Target: Cupin type-2 domain-containing protein

Target sequence: MNNPTFSSGDFVHVPASLAAGEDVGTLLHEGVRTTTLDAFSKTRKHEVHVVDLPSRSISMTFGALQPLQGSGLHRHNYETIIYIISGTGFSMVGETLVAWTAGDAVYIPVWRWHKHINTSEDAEVTYIACENTPLLQALGVALREEAS

Starting binder: SREEDALVDRAIEEVARRLMRYVPSPDFNDLMVRGASDDAPEEDAEKYEEIKALKRAFDPLTAEQRRRRRRRRRDDQ

Predicted starting complex, target first:
């Protein structure tokens, strides 16, 4: 390959006609935090709500950390961007602590051990996490490891 | 000043190093929950209070670093 950057013309032969994606489910997940898809919260030791929409390649999760609470420590081969909605805290990403507050975003590279910590004694942290997990799951190559 | 900025950065690094003694532990969240209880064993309560003290130092330092970075951007314009 003579060019490390691909153009849109390099990726897809576009047919003479192109149909919009079919309706395969709901387009709206109403009240993500208030609907109870809470099974992950018990195993992850903090409040987690998965956005239940039929996205094929991206996922979104709403998370909350109570005062002084931390997430579980893990790593996975899907990358994550976390956007902080409210609160103040830090993330462990490998051996680095990354401090953040509301309005910040944190990048978690693939296969880095990571954990998120609420540093407030009296306020919760809320965040959105976006990951390419569904793409890797569809390819049969998604990997995740929890610290024991 | 640049010297003051470096002092803030070093203080953050020192507090972070001490926090890293606890943060990677798989049972960190359980320690925080146990240590916060009214009937916590003395050892758990002591670890909890140490972590809280480190967090109390960390937050204002990182807030100060953030303010200094904003000031530098404005001054460089």
């Amino acid at each position: 390959m003579n060019n490390p950057t691909f153009s849109s013309g390099d990726f897809v032969h576009v047919p003479a006609s192109l149909a919009a994606g079919e309706d395969v489910g709901t387009l709206l997940h109403e009240g993500v935090r208030t609907t109870t898809l809470d099974a992950f919260s018990k195993t992850r030791k903090h409040e987690v709500h998965v956005v239940d929409l039929p996205s094929r390649s991206i996922s979104m999760t709403f998370g909350a950390l109570q005062p002084l609470q931390g997430s579980g420590l893990h790593r996975h081969n899907y990358e994550t961007i976390i956007y902080i909605i409210s609160g103040t805290g830090f993330s462990m990403v490998g051996e680095t602590l990354v401090a953040w507050t509301a309005g910040d975003a944190v990048y978690i590279p693939v296969w880095r051990w990571h954990k998120h910590i609420n540093t407030s004694e009296d306020a919760e942290v809320t965040y959105i996490a976006c990951e390419n997990t569904p793409l890797l799951q569809a390819l049969g190559v998604a990997l995740r490891e929890e610290a024991s | 000043s640049r010297e003051e900025d470096a002092l803030v950065d070093r203080a953050i690094e020192e507090v972070a190093r001490r926090l890293m003694r606890y943060v990677p532990s798989p049972d960190f969240n359980d320690l925080m929950v146990r240590g916060a209880s009214d009937d916590a064993p003395e050892e758990d309560a002591e670890k909890y209070e140490e972590i809280k003290a480190l967090k109390r130092a960390f937050d204002p330092l990182t807030a100060e670093q953030r303010r200094r970075r904003r000031r530098r951007r404005r001054d460089d314009q």

All structures and binding effects here are computed predictions, not measurements.

## N29→F

What does N29→F do in the binder's second helix? It brings a predicted loss, so the starting design remains the running best. N29 hydrogen-bonds to the backbone of target K45 and G70, whereas the variant cannot be placed reliably. A phenyl ring cannot replace those bonds, which probably explains the setback.

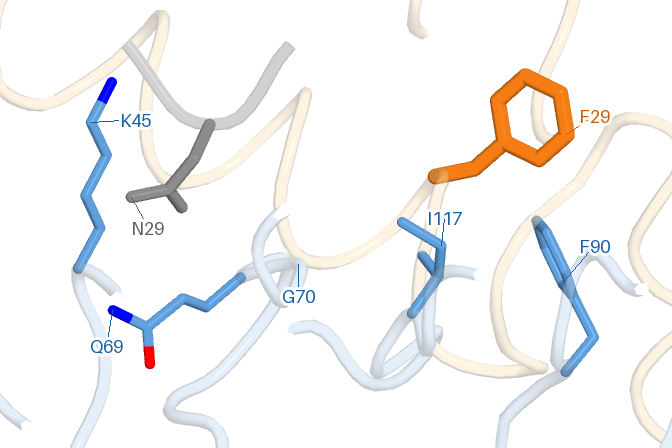
N29→F laid onto the earlier pose, with the old side chain gray, the new one orange, and target K45, Q69, G70, F90 and I117 blue. Here and below, any dashes link polar atoms that lie close in one sampled model; the discussion ignores those that don't recur across predictions.

## S25→D

How does S25→D fare in the loop between the binder's first two helices? The predicted gain is large, and this variant becomes the running best. Serine and aspartate both make a backbone hydrogen bond to target K115, so the contacts do not explain the difference. The negative charge may complement that lysine or help steady the loop.

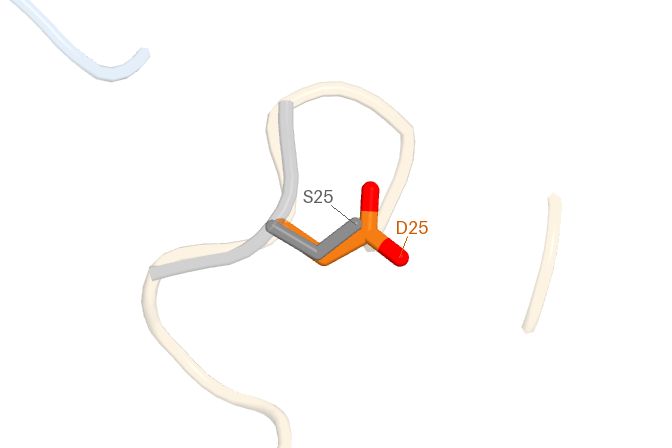
S25→D, with no target residue near enough to draw.

## M20→L

What follows from M20→L in the binder's first helix? A large predicted loss follows, and methionine stays. M20 rests against target M92 and L97, but with leucine the binding pose becomes uncertain. Both side chains are hydrophobic, so the reach and flexibility of unbranched methionine may be what this patch needs.

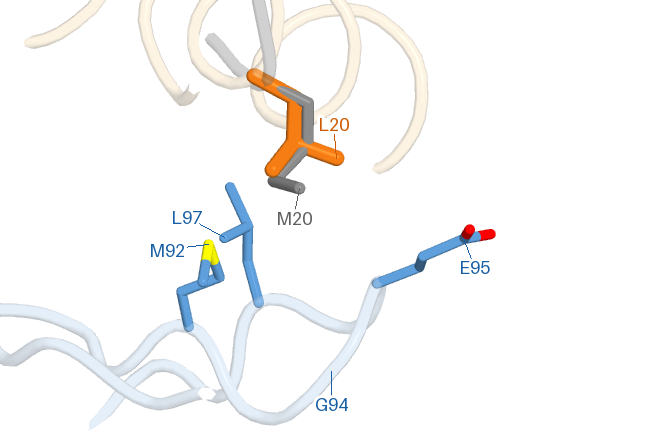
M20→L laid onto the earlier pose, beside target M92, G94, E95 and L97.

## P24→Q

How does the binder's loop respond to P24→Q? The variant shows a large predicted loss and is dropped. Glutamine still touches target M92, as proline does, but the backbone hydrogen bonds from binder D25 to target K115 and from binder P26 to target K45 disappear. Binder A16 also leaves target L97, and new contacts with target T96 and S71 do not compensate. Proline's ring restricts the backbone and probably holds the loop in a useful shape.

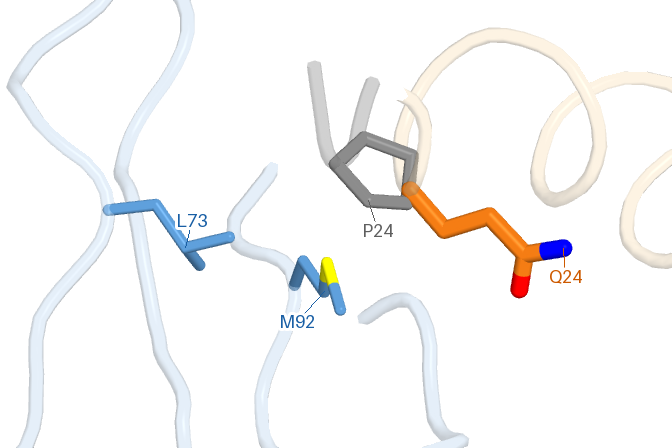
P24→Q with target L73 and M92.

## R66→Q

What is the effect of R66→Q in the binder's third helix? It causes a large predicted loss, so arginine is kept. R66 forms a salt bridge with target D104, while the variant has no dependable placement. Glutamine is shorter and neutral, which suggests that the charge pair helps anchor this helix.

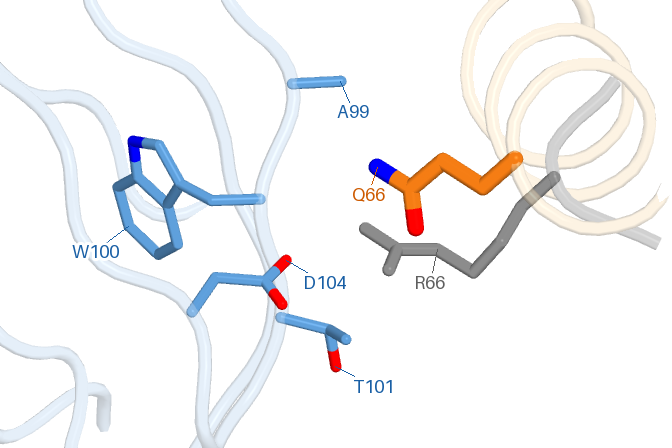
R66→Q with target A99, W100, T101 and D104.

## K52→R

Does K52→R, also in the binder's third helix, make a difference? It yields a predicted gain and joins S25→D in the running best. Lysine only grazes target E121, whereas arginine lies against it and forms a salt bridge. The charge is unchanged, so the benefit plausibly comes from arginine's longer reach and broader charged group.

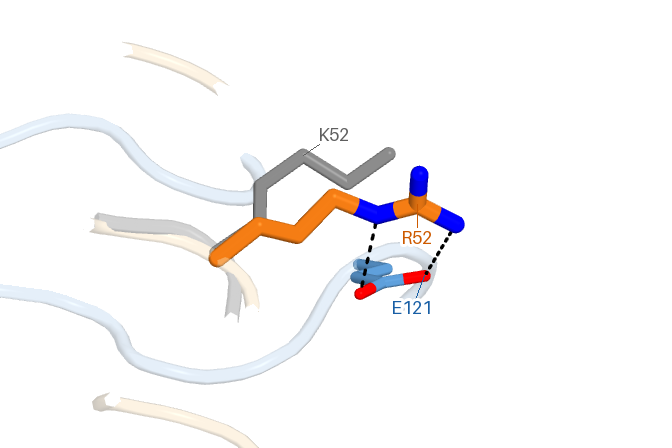
K52→R with target E121.

## P24→Q alongside R52

What does P24→Q do now that the binder carries R52? Again the predicted loss is large, and proline stays. Contact with target M92 survives, but binder P26 and N29 lose their hydrogen bonds to target K45, and binder F28 parts from target K115. New contacts appear, including those with target T96 and S71 seen before. The repeated rearrangement supports the idea that proline organizes its neighbors.

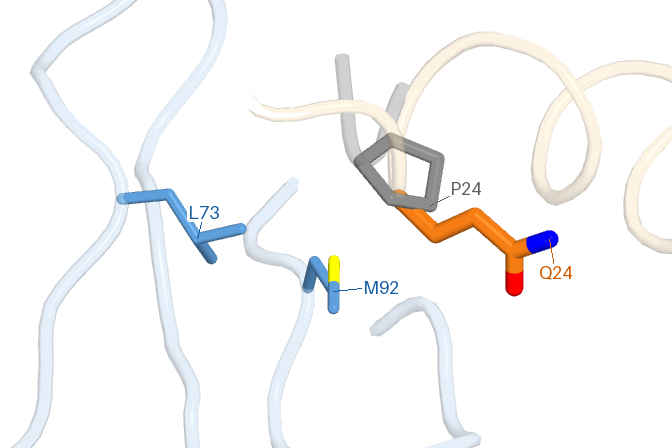
P24→Q with target L73 and M92.

## R56→K

Where does R56→K, in the binder's third helix, leave the design? It leaves it with a predicted loss, and the running best stands. Either residue forms a salt bridge with target E121, so the contacts alone offer no explanation. As at binder position 52, arginine may meet the carboxylate with better geometry than lysine.

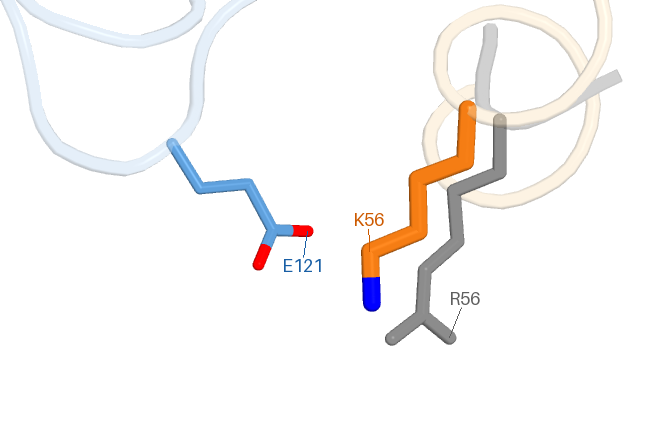
R56→K with target E121.

## V23→W

What happens with V23→W in the binder's loop? The result is a large predicted loss, and valine is retained. V23 nestles among target F90, M92 and I117 and makes a backbone hydrogen bond to target K115. With tryptophan, no trustworthy arrangement of the complex emerges. Its double ring is probably too bulky for a space that suits compact valine.

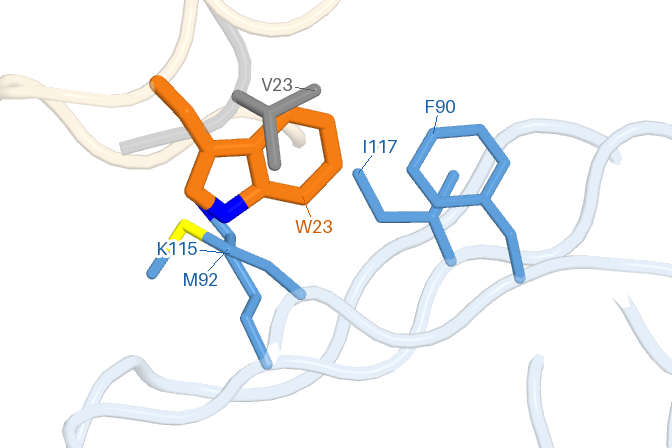
V23→W laid onto the earlier pose, among target F90, M92, K115 and I117.

## F28→Y

How does F28→Y, which adds a hydroxyl in the binder's second helix, turn out? A large predicted gain carries it into the running best, alongside D25 and R52. Both rings lie against target K115 and I117, so no new contact accounts for the improvement. Tyrosine preserves the aromatic surface, and its polar tip may better suit nearby backbone or water.

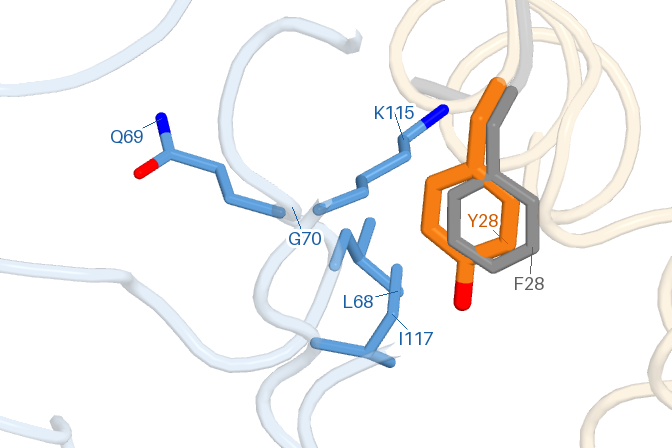
F28→Y with target L68, Q69, G70, K115 and I117.

## L19→A

What comes of L19→A in the binder's first helix? It produces a large predicted loss and is set aside. Leucine presses against target F90 and L97, while alanine merely brushes the latter. Trimming the side chain to a methyl group likely leaves this hydrophobic surface poorly covered.

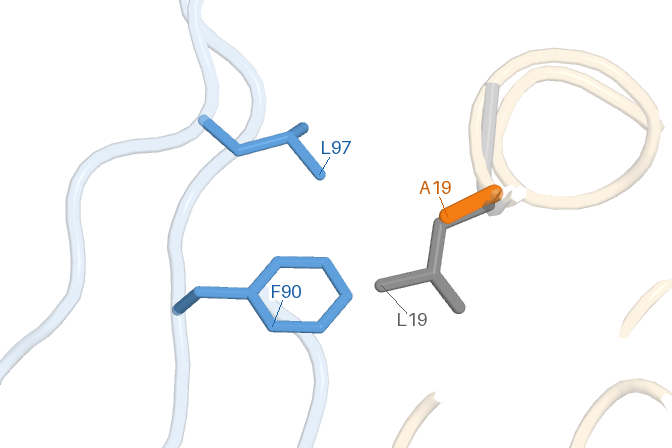
L19→A with target F90 and L97.

## A36→I

How does the binder's second helix take A36→I? The mutation leads to a large predicted loss, so alanine remains. A36 makes only glancing contact with target L68, and isoleucine finds no lasting partner on the target. So small a contact change hardly explains the outcome. Isoleucine branches close to the backbone and may disturb the helix or its fit within the binder.

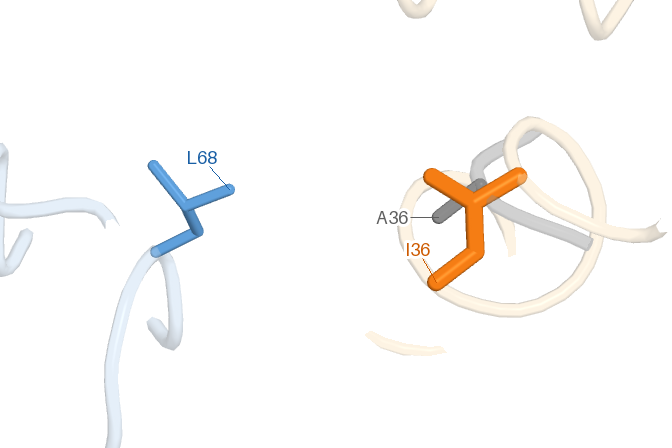
A36→I with target L68.

## A16→Q

Does A16→Q in the binder's first helix shift the prediction? Predicted binding is essentially unchanged, and the running best keeps alanine. Both residues touch target L97. There seems to be room for a longer, polar side chain here, though no evident reward for it.

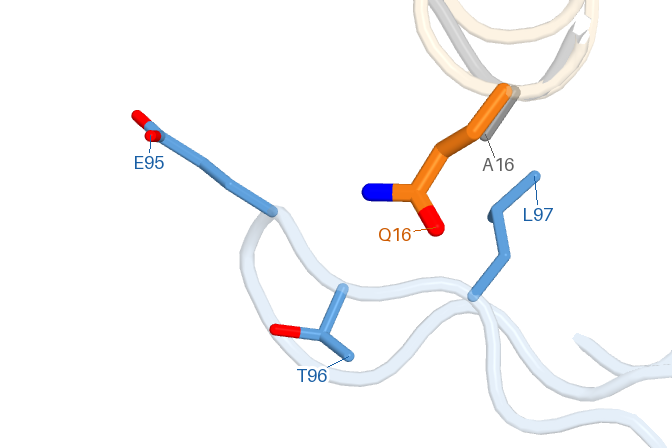
A16→Q with target E95, T96 and L97.

## K55→V

What does K55→V change in the binder's third helix? The prediction stays about level, and the mutation is not adopted. Lysine hydrogen-bonds to the backbone of target N118 and leans on target T119, while valine keeps only the T119 contact. Packing elsewhere shifts too, with binder N29 moving from target Q69 to G70. The lysine's hydrogen bond appears dispensable.

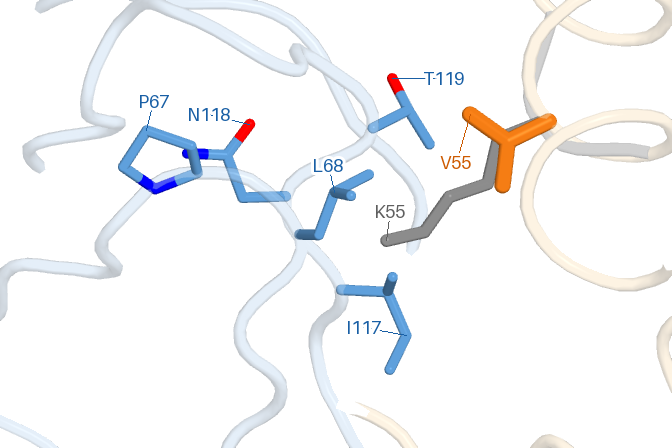
K55→V with target P67, L68, I117, N118 and T119.

## Y28→I

How does Y28→I in the binder's second helix compare with the running best? It registers a large predicted loss, so tyrosine stays. Y28 lies against target K115 and I117, but the variant's position on the target is unclear. Since phenylalanine also makes those contacts, a flat aromatic ring seems to supply something that a branched hydrophobic side chain cannot.

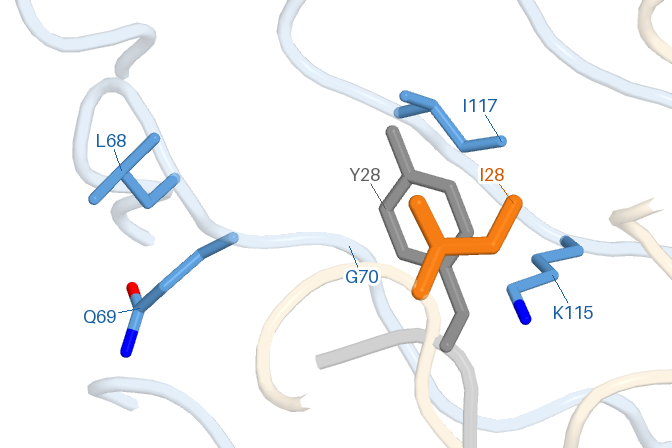
Y28→I with target L68, Q69, G70, K115 and I117.

## K55→M

What about K55→M in the binder's third helix? There is no clear predicted gain or loss, and lysine is retained. Methionine gives up the hydrogen bond to target N118, keeps touching target T119 and reaches target F90. Elsewhere, binder Y28 gains a hydrogen bond to the backbone of target L68, while packing against target Q69 and E121 is reduced. These changes may roughly cancel.

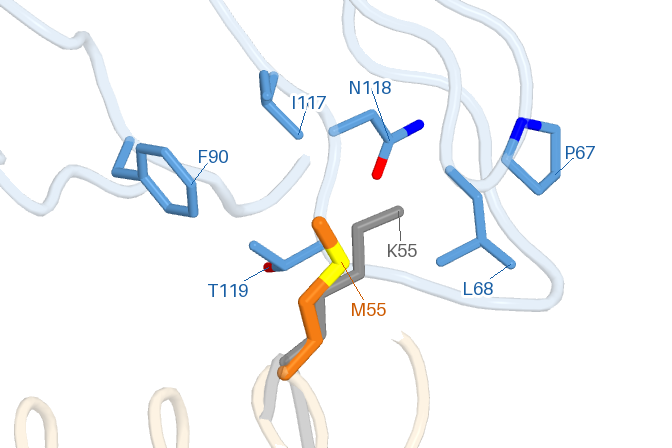
K55→M with target P67, L68, F90, I117, N118 and T119.

## K55→T

How does K55→T, a small polar substitution at the same binder site, perform? Predicted binding is about the same, leaving the running best in place. Threonine touches target T119 without bonding to target N118, and other packing contacts come and go. Every residue tried here keeps the T119 contact, which may matter more than charge or length.

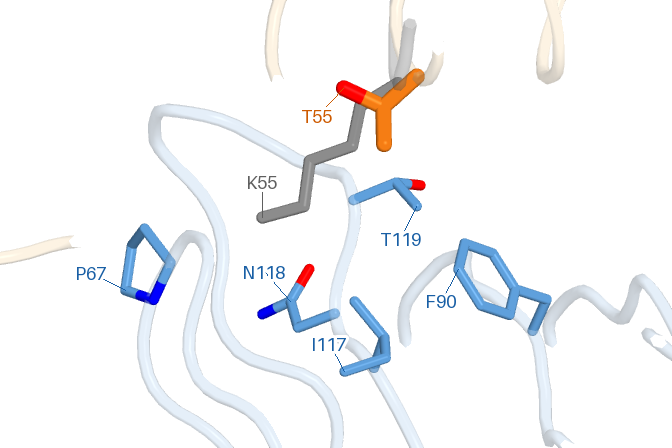
K55→T with target P67, F90, I117, N118 and T119.

## What the predictions favor

The best design overall is S25→D + F28→Y + K52→R, with a large predicted gain over the start and a confidently modelled interface.

Final binder: SREEDALVDRAIEEVARRLMRYVPDPDYNDLMVRGASDDAPEEDAEKYEEIRALKRAFDPLTAEQRRRRRRRRRDDQ

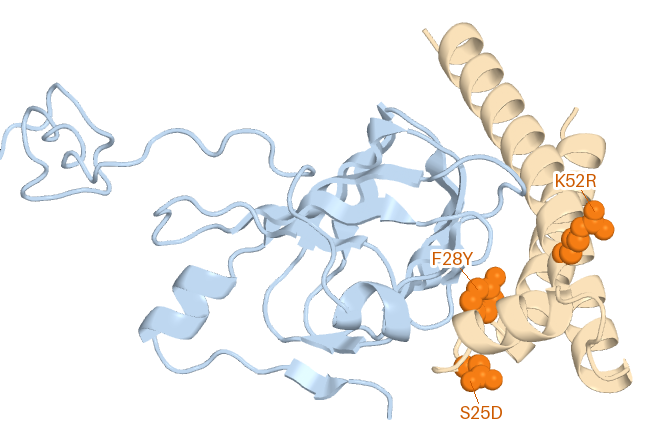
The final complex, with the target pale blue, the binder pale orange, and the side chains that differ from the start as orange spheres.

The predictions favor closely fitted hydrophobic side chains over the target's strand residues F90, M92, L97 and I117. In the binder, that means leucine at 19, flexible methionine at 20 and compact valine at 23, with F58 also covering this surface, though it is never varied. Binder position 28 favors an aromatic ring against target K115 and I117, with tyrosine the best of those tried. The binder's loop does best with proline at 24 and aspartate at 25.

Around this core, the predictions favor binder N29 for hydrogen bonds to the target backbone, arginines at 52 and 56 for target E121, and arginine at 66 for target D104. Binder positions 16 and 55 tolerate the substitutions tried without benefiting. The changes to avoid in the binder are shrinking L19, branching at 20 or 36, bulky rings at 23 or 29, removing the ring at 24 or 28, and trading the salt-bridging arginines for lysine at 52 or 56 or glutamine at 66.